Side-chain preferences of an antibody Fv designed against a metal-dependent transcriptional regulator

The target was a metal-dependent transcriptional regulator from Eubacteriales, or possibly one domain of it. The site spanned several helices and the neighboring strands and loops.

Target sequence: MKLHTSGEDYLEAILIQQNRNGCARSVDVAEFLGVSKASVCRAIRLLREGGFVDMDREKLLRLTKVGLEAARRIYERHCLLTEILIALGVDAETAEEDACRIEHDLSADSFGKIREFWQKRTGETESRSALGPEAAEEFGEPARTTA

Starting Fv: VH: EVQLQQSGPELVQPGASVKISCKTSGYDFNFYLTHWVKQSHGKSLEWIGGINPGYDFTSYKQSFKDKATLTVDKSSSTAYMELNSLTSEDSAVYYCATIRLKYWGQGTLVTVSA VL: DILLTQSPAILSVSPGERVSFSCRASQSVDNQLHWFQQRINGSPRLLIEYADELLSGIPSRFSGSGSGTDFTLTINSVESEDIADYYCQQNYLDIYTFGSGTKLEIK

Predicted complex (target, then binder):
Amino acid sequence: MKLHTSGEDYLEAILIQQNRNGCARSVDVAEFLGVSKASVCRAIRLLREGGFVDMDREKLLRLTKVGLEAARRIYERHCLLTEILIALGVDAETAEEDACRIEHDLSADSFGKIREFWQKRTGETESRSALGPEAAEEFGEPARTTA
Amino acid sequence: EVQLQQSGPELVQPGASVKISCKTSGYDFNFYLTHWVKQSHGKSLEWIGGINPGYDFTSYKQSFKDKATLTVDKSSSTAYMELNSLTSEDSAVYYCATIRLKYWGQGTLVTVSA
Amino acid sequence: DILLTQSPAILSVSPGERVSFSCRASQSVDNQLHWFQQRINGSPRLLIEYADELLSGIPSRFSGSGSGTDFTLTINSVESEDIADYYCQQNYLDIYTFGSGTKLEIK
């Protein structure tokens, strides 16, 4: 059961707002996600209960250690899936929308295998481009540690 | 509703290990941090660490990093804490708690015999 | 670590009196300060989150105030069921600590 799907979108949005604006406000998250103020309030309450988000005295949203881990993981999935779809010929806007739909539904095992496959393929392309057909194949990155 | 049921009291010898369970129900175990807290007799509460099963995330207070090991069994919605190399200083009541420390287990008394 | 100092260690009051519990942090914890009640042989019970947010089901005679380093829990009319130990707890920057506790006694 993936009770994290909608929550992960909020965590990613908070991360993006922090990177863009130096802070994350509920209204900015609502605008970014295209959702109502009421939906944001309910989601933030749930995420605070889960220990993913804290809210400071000025009502700014902050990711906890586990919240940041979750946000970075889903952001990595989003970026990788978008990149793959663009490389397959999907236009950028459609690729981003489809990545958003897919990123929550993959098991960790399936995503890991997709990542390995893509990293190996990207390494082969870089090797051929730089050194020609006989170039050594670039190996995929080692498995990442999780916190 | 939300319930955290801990394993029963333990009487153990110095140098041994003990594993305490915290069986949960009534909420999504994988979504929330499960916290572990120590309370020595007549003393305040000490946070030991927390674990989130959904992200395989574990965090420990520095002083407990070599004493405690937190694990989960997702299929049974059960959290575990193992305490190793027990000494009399480890005699305490140990609690599990969740949802911003709102819901607590009943506590597990661990007594390390002199 | 952020140390939480509670004073006094023991409060002894008559029923119906107003009582205040003090908690001082060694550095600012913003609003990340929470209050717990623990009755004898009981598990801790969360009363107030984020300095002043009263949890549902907690009697309105309880209130909290403060920010930064100085925090107060107040019971405006003590009842016999309020006999307990009271702890403050902070989780600023995901570092969790509890205060030393204040014991409430009823004369």

Numbering is sequential along each chain; binder residues are marked VH or VL, and unmarked residues are the target's. All structures and binding effects were computed, and are plausible estimates rather than measurements.

The first trial combined VH I99Y with VL D30A+Q32E. VH Ile99 had grazed Glu49, VL Asp30 had salt-bridged Arg57, and VL Gln32 had hydrogen-bonded to the Met55 backbone. The variant was predicted to engage the target far less strongly than the starting design. It could not be placed reliably, perhaps because it lost the bridge and brought an acid near Asp54 and Asp56.

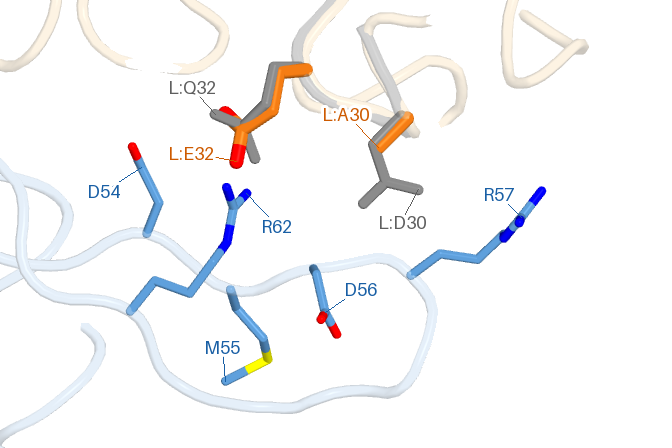
VL Q32E+D30A overlaid on the earlier pose near Asp54, Met55, Asp56 and Arg57, with old side chains gray, new ones orange and target residues blue. In every panel, a dashed line is a polar contact in that particular model; the text follows the consensus of the predictions, so the two can differ.

In VH N52F+Y55E, Asn52 of VH had touched Val66, while VH Tyr55 had hydrogen-bonded to Glu8 and lain against Phe52, Ala70 and Arg73. The predicted effect was strongly unfavorable. No dependable pose emerged; glutamate would sacrifice the ring's packing and could repel Glu8.

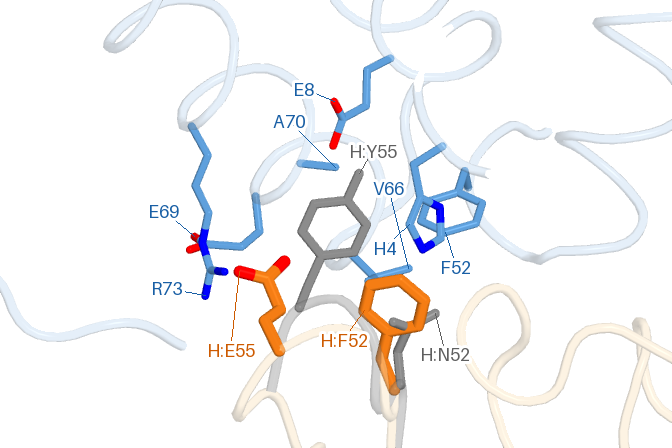
VH N52F+Y55E overlaid on the earlier pose near Glu8, Phe52, Val66 and Arg73.

VH Y32F removed the hydroxyl from a ring resting on Glu49 and Gly50. In the model, it seemed highly favorable to binding, and it became the running best. The contacts were unchanged and did not explain the gain, though burying an unpaired hydroxyl may have been costly.

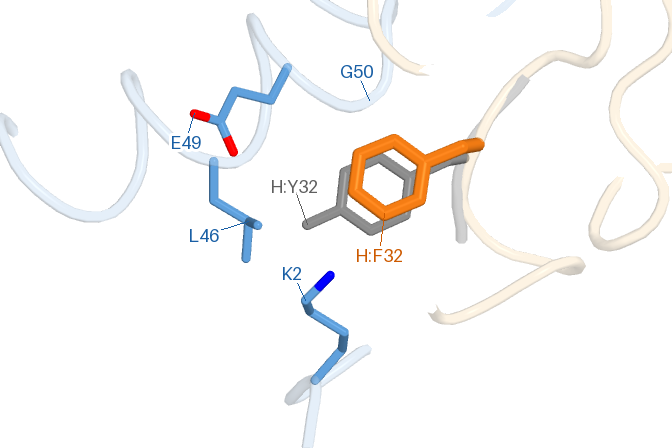
VH Y32F beside Glu49 and Gly50.

VH F32Y restored that hydroxyl, alongside VL N31D, where asparagine had hydrogen-bonded to the Met55 backbone and touched Asp56 and Arg57. With both, the binder was expected to bind less avidly. The tyrosine kept the ring's contacts, but VL Asp31 only skimmed Arg48 and Met55. Either mutation could have contributed.

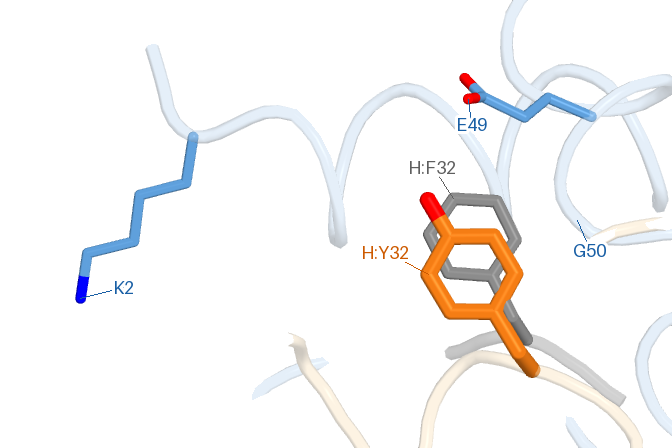
VH F32Y beside Glu49 and Gly50.

VL D30L replaced an aspartate hydrogen-bonded to the Arg57 backbone. Predicted engagement fell far below that of the running best. The pose became uncertain, suggesting that this position needed a polar partner for Arg57.

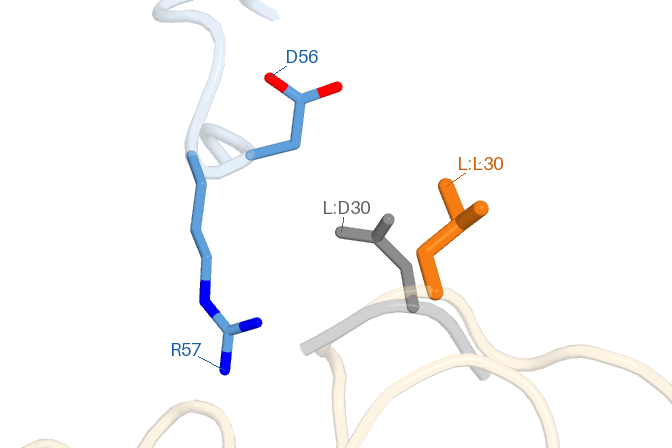
VL D30L beside Asp56 and Arg57.

VH N52S shortened the residue touching Val66, and the accompanying VL N91H changed one with no regular contact. The computed effect was unfavorable. VL His91 hydrogen-bonded to Asp54, as did VL Tyr50, but the serine lost Val66, and the new bonds apparently did not compensate.

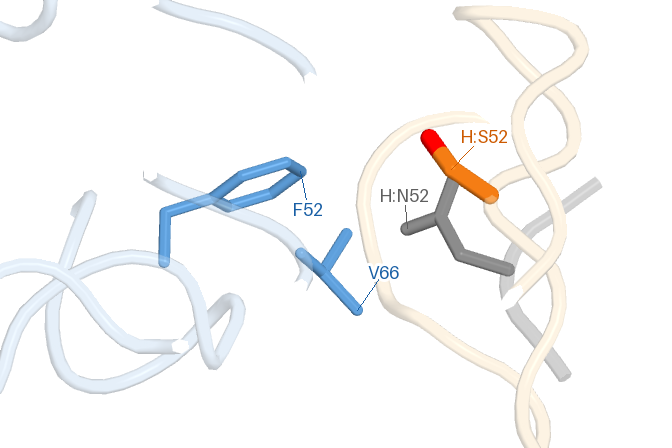
VH N52S near Phe52 and Val66.

VH F31H+F32H altered two rings, the first against Leu46, Gly50 and Phe52, the second against Glu49 and Gly50. The pair appeared very unfavorable to modelled binding. No convincing complex formed, plausibly because polar imidazoles suited this largely hydrophobic patch poorly.

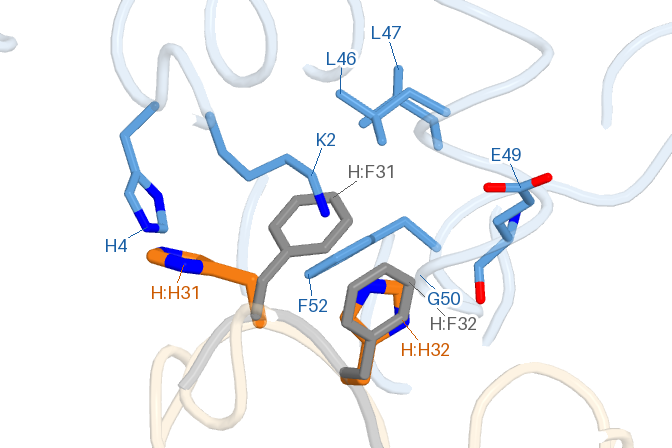
VH F31H+F32H overlaid on the earlier pose near Leu46, Glu49, Gly50 and Phe52.

VH N52R+Y55E, with VL L93N, changed the residues touching Val66, the surface around Glu8 and Phe52, and Arg62, respectively. The binder was predicted to bind far less avidly. Its placement was again unresolved, casting suspicion on the recurring Y55E without isolating it.

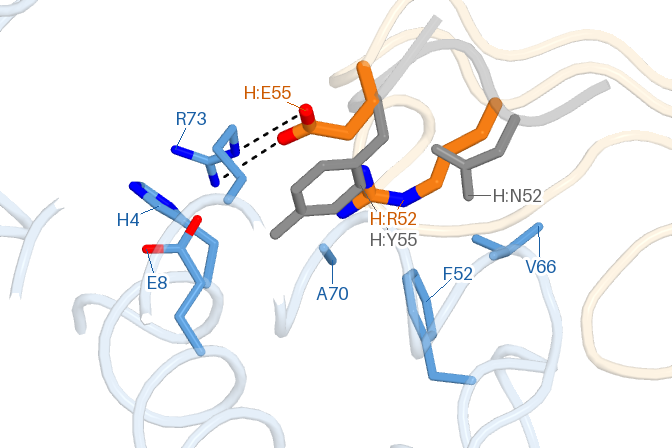
VH N52R+Y55E near Glu8, Phe52, Val66 and Arg73.

VH F32D replaced the ring on Glu49 and Gly50, while VL A51G removed a methyl that brushed Arg57. The variant engaged the target far less strongly in the prediction. It lacked a trustworthy pose; a carboxylate beside Glu49 was a likely liability.

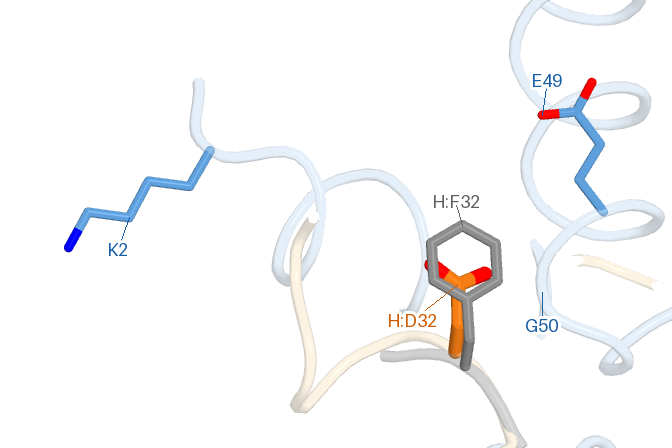
VH F32D beside Glu49 and Gly50.

VH F31Y added a hydroxyl to the ring against Leu46, Gly50 and Phe52. Its predicted effect was strongly unfavorable. This one atom left the pose in doubt, suggesting a snug hydrophobic site with no room or partner for it.

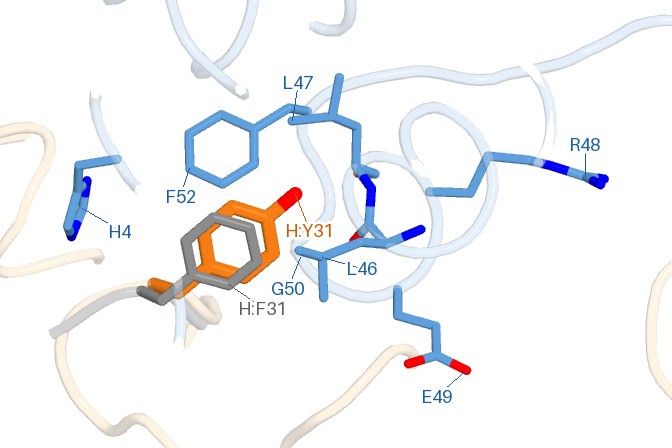
VH F31Y overlaid on the earlier pose near Leu46, Gly50 and Phe52.

VL Q32H changed a glutamine that by then only grazed Asp54 and Met55. It seemed about inconsequential for predicted binding and was not retained. The histidine lay against Asp54 and hydrogen-bonded to it, perhaps gaining only what it paid in shed water.

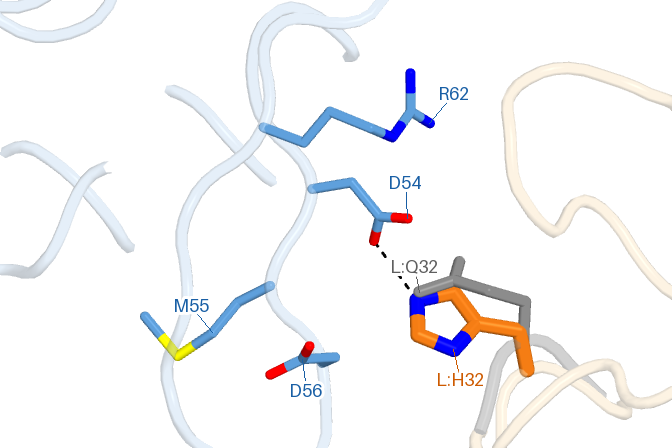
VL Q32H beside Asp54 and Met55.

VL Q32H was then paired with VH R100P, where arginine had rested on Glu49. The binder was expected to bind more avidly, and both mutations were kept. The proline scarcely reached Arg48 and Glu49, but VL His32 bonded to both Asp54 and the Met55 backbone, VH Phe31 reached Leu47, and VH Ile99 settled on Glu49. Since histidine alone had been neutral, proline probably helped, by itself or cooperatively, perhaps by stiffening its loop.

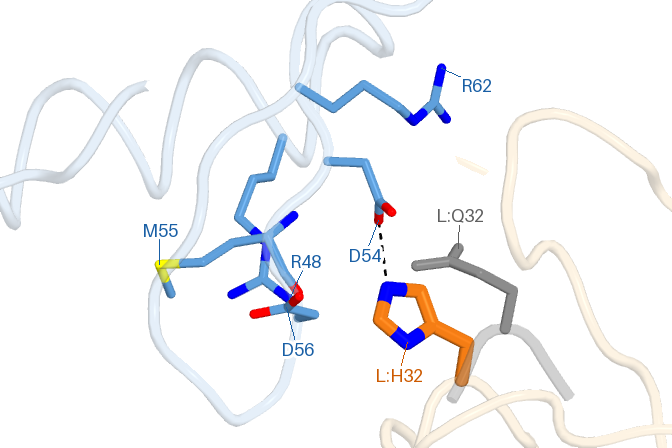
VL Q32H beside Asp54, Met55 and Asp56.

VL D94G removed a side chain from a residue that touched Thr64 and Lys65 and hydrogen-bonded to the Lys65 backbone. Modelled engagement was far weaker than for the running best. No secure pose remained; glycine may have both forfeited the contacts and loosened the loop.

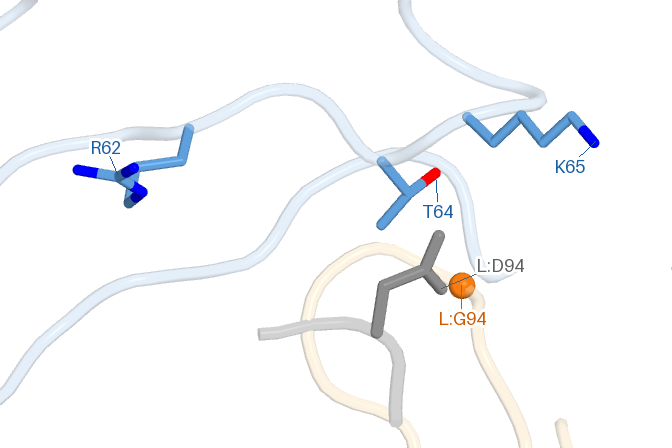
VL D94G near Thr64 and Lys65.

VH N52S with VL N91H was tested on the newer running best, where VH Asn52 still touched Val66 and VL Asn91 had no regular partner. The predicted effect was roughly null, and the pair was not kept. The serine grazed Val66 and the histidine found no partner. Gains by VH Leu33 on Val66 and VL Glu49 on Arg45 may have offset the lost bonds from VL Asp30 to Arg57.

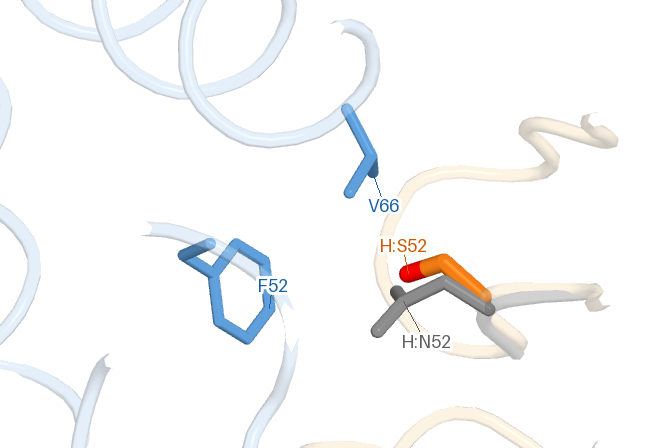
VH N52S near Phe52 and Val66.

VH N30L+N52S+G54A changed the same Val66 contact and two residues that had no consistent partners. The combination seemed favorable to predicted binding and became the running best. VH Leu30 brushed Leu3, VH Ser52 brushed Phe52, and VH Ala54 brushed Leu3 and His4. VH Phe31 gave up Phe52 for Met1 and Leu3, and VH Leu33 formed a backbone hydrogen bond with Gly50. Added hydrophobic contact with the target's N-terminus may have helped, but no mutation could be credited separately.

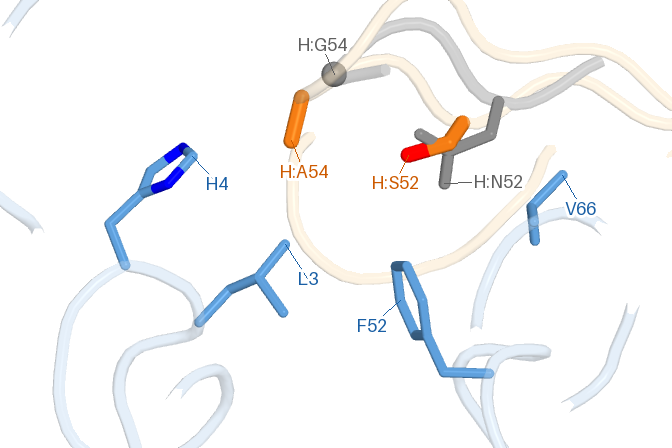
VH N52S+G54A near Leu3, His4, Phe52 and Val66.

VL D94G was repeated on this background, where the aspartate touched Thr64 and bonded to the Lys65 backbone. The binder was again expected to bind far less avidly. Glycine only skimmed Asp54 and Thr64, and VL His32 lost its bond to Met55, suggesting that the aspartate steadied neighboring contacts too.

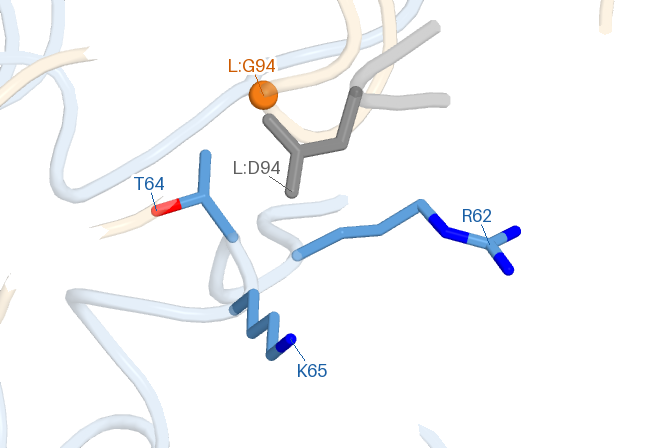
VL D94G near Arg62, Thr64 and Lys65.

VH F57G+K102D removed a ring lying across Val66, Glu69, Ala70 and Arg73 and reversed a charge with no steady contact. The variant was predicted to engage less strongly than the running best. Glycine only grazed Val66 and Glu69, and the new aspartate found no partner. Lost packing was the likelier cause, despite a new salt bridge from VL Asp94 to Arg62.

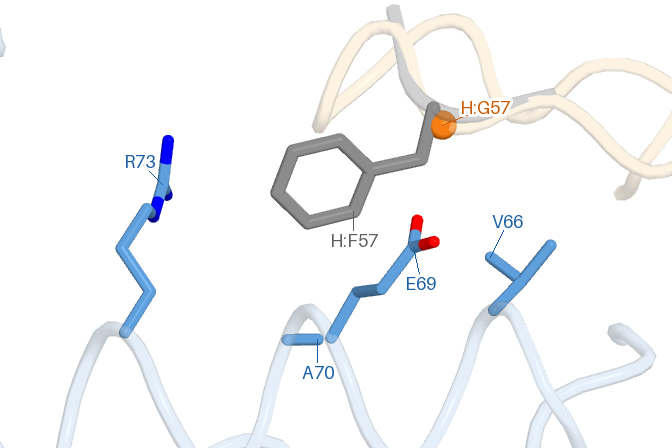
VH F57G near Val66, Glu69, Ala70 and Arg73.

The best design overall carried VH N30L+Y32F+N52S+G54A+R100P and VL Q32H. It was predicted to bind far better than the start, with a confidently modelled interface.

Final Fv: VH: EVQLQQSGPELVQPGASVKISCKTSGYDFLFFLTHWVKQSHGKSLEWIGGISPAYDFTSYKQSFKDKATLTVDKSSSTAYMELNSLTSEDSAVYYCATIPLKYWGQGTLVTVSA VL: DILLTQSPAILSVSPGERVSFSCRASQSVDNHLHWFQQRINGSPRLLIEYADELLSGIPSRFSGSGSGTDFTLTINSVESEDIADYYCQQNYLDIYTFGSGTKLEIK

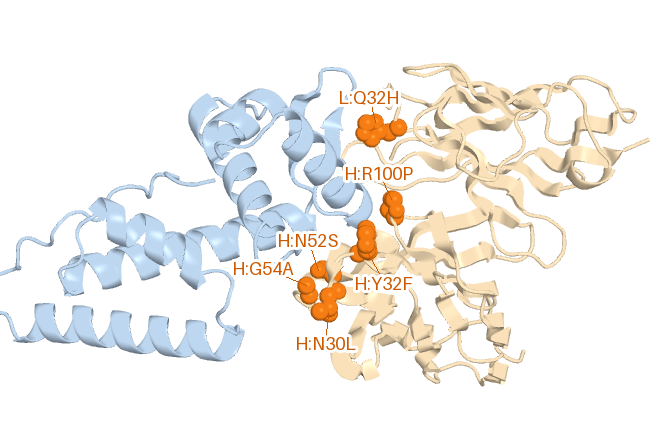
The final complex, with the target pale blue, the binder pale orange and side chains differing from the start as orange spheres.

The predictions favored an aromatic VH face: phenylalanine at VH 31 against Leu3, Leu46 and Leu47, and at VH 32 over Glu49 and Gly50, with a hydroxyl disfavored at either. On evidence from combined mutations, they also favored tyrosine at VH 55 to reach Glu8, and phenylalanine at VH 57 along the helix from Val66 to Arg73. Leucine at VH 30, serine at VH 52 and alanine at VH 54 were favored as a group, as was proline at VH 100 with histidine at VL 32, facing Asp54.

On the VL face, the predictions favored polar anchors, namely aspartate at VL 30 for Arg57 and at VL 94 for the Lys65 backbone. They argued against stripping those anchors or making the VH rings more polar and, less certainly, against new acids near Glu8, Glu49, Asp54 or Asp56.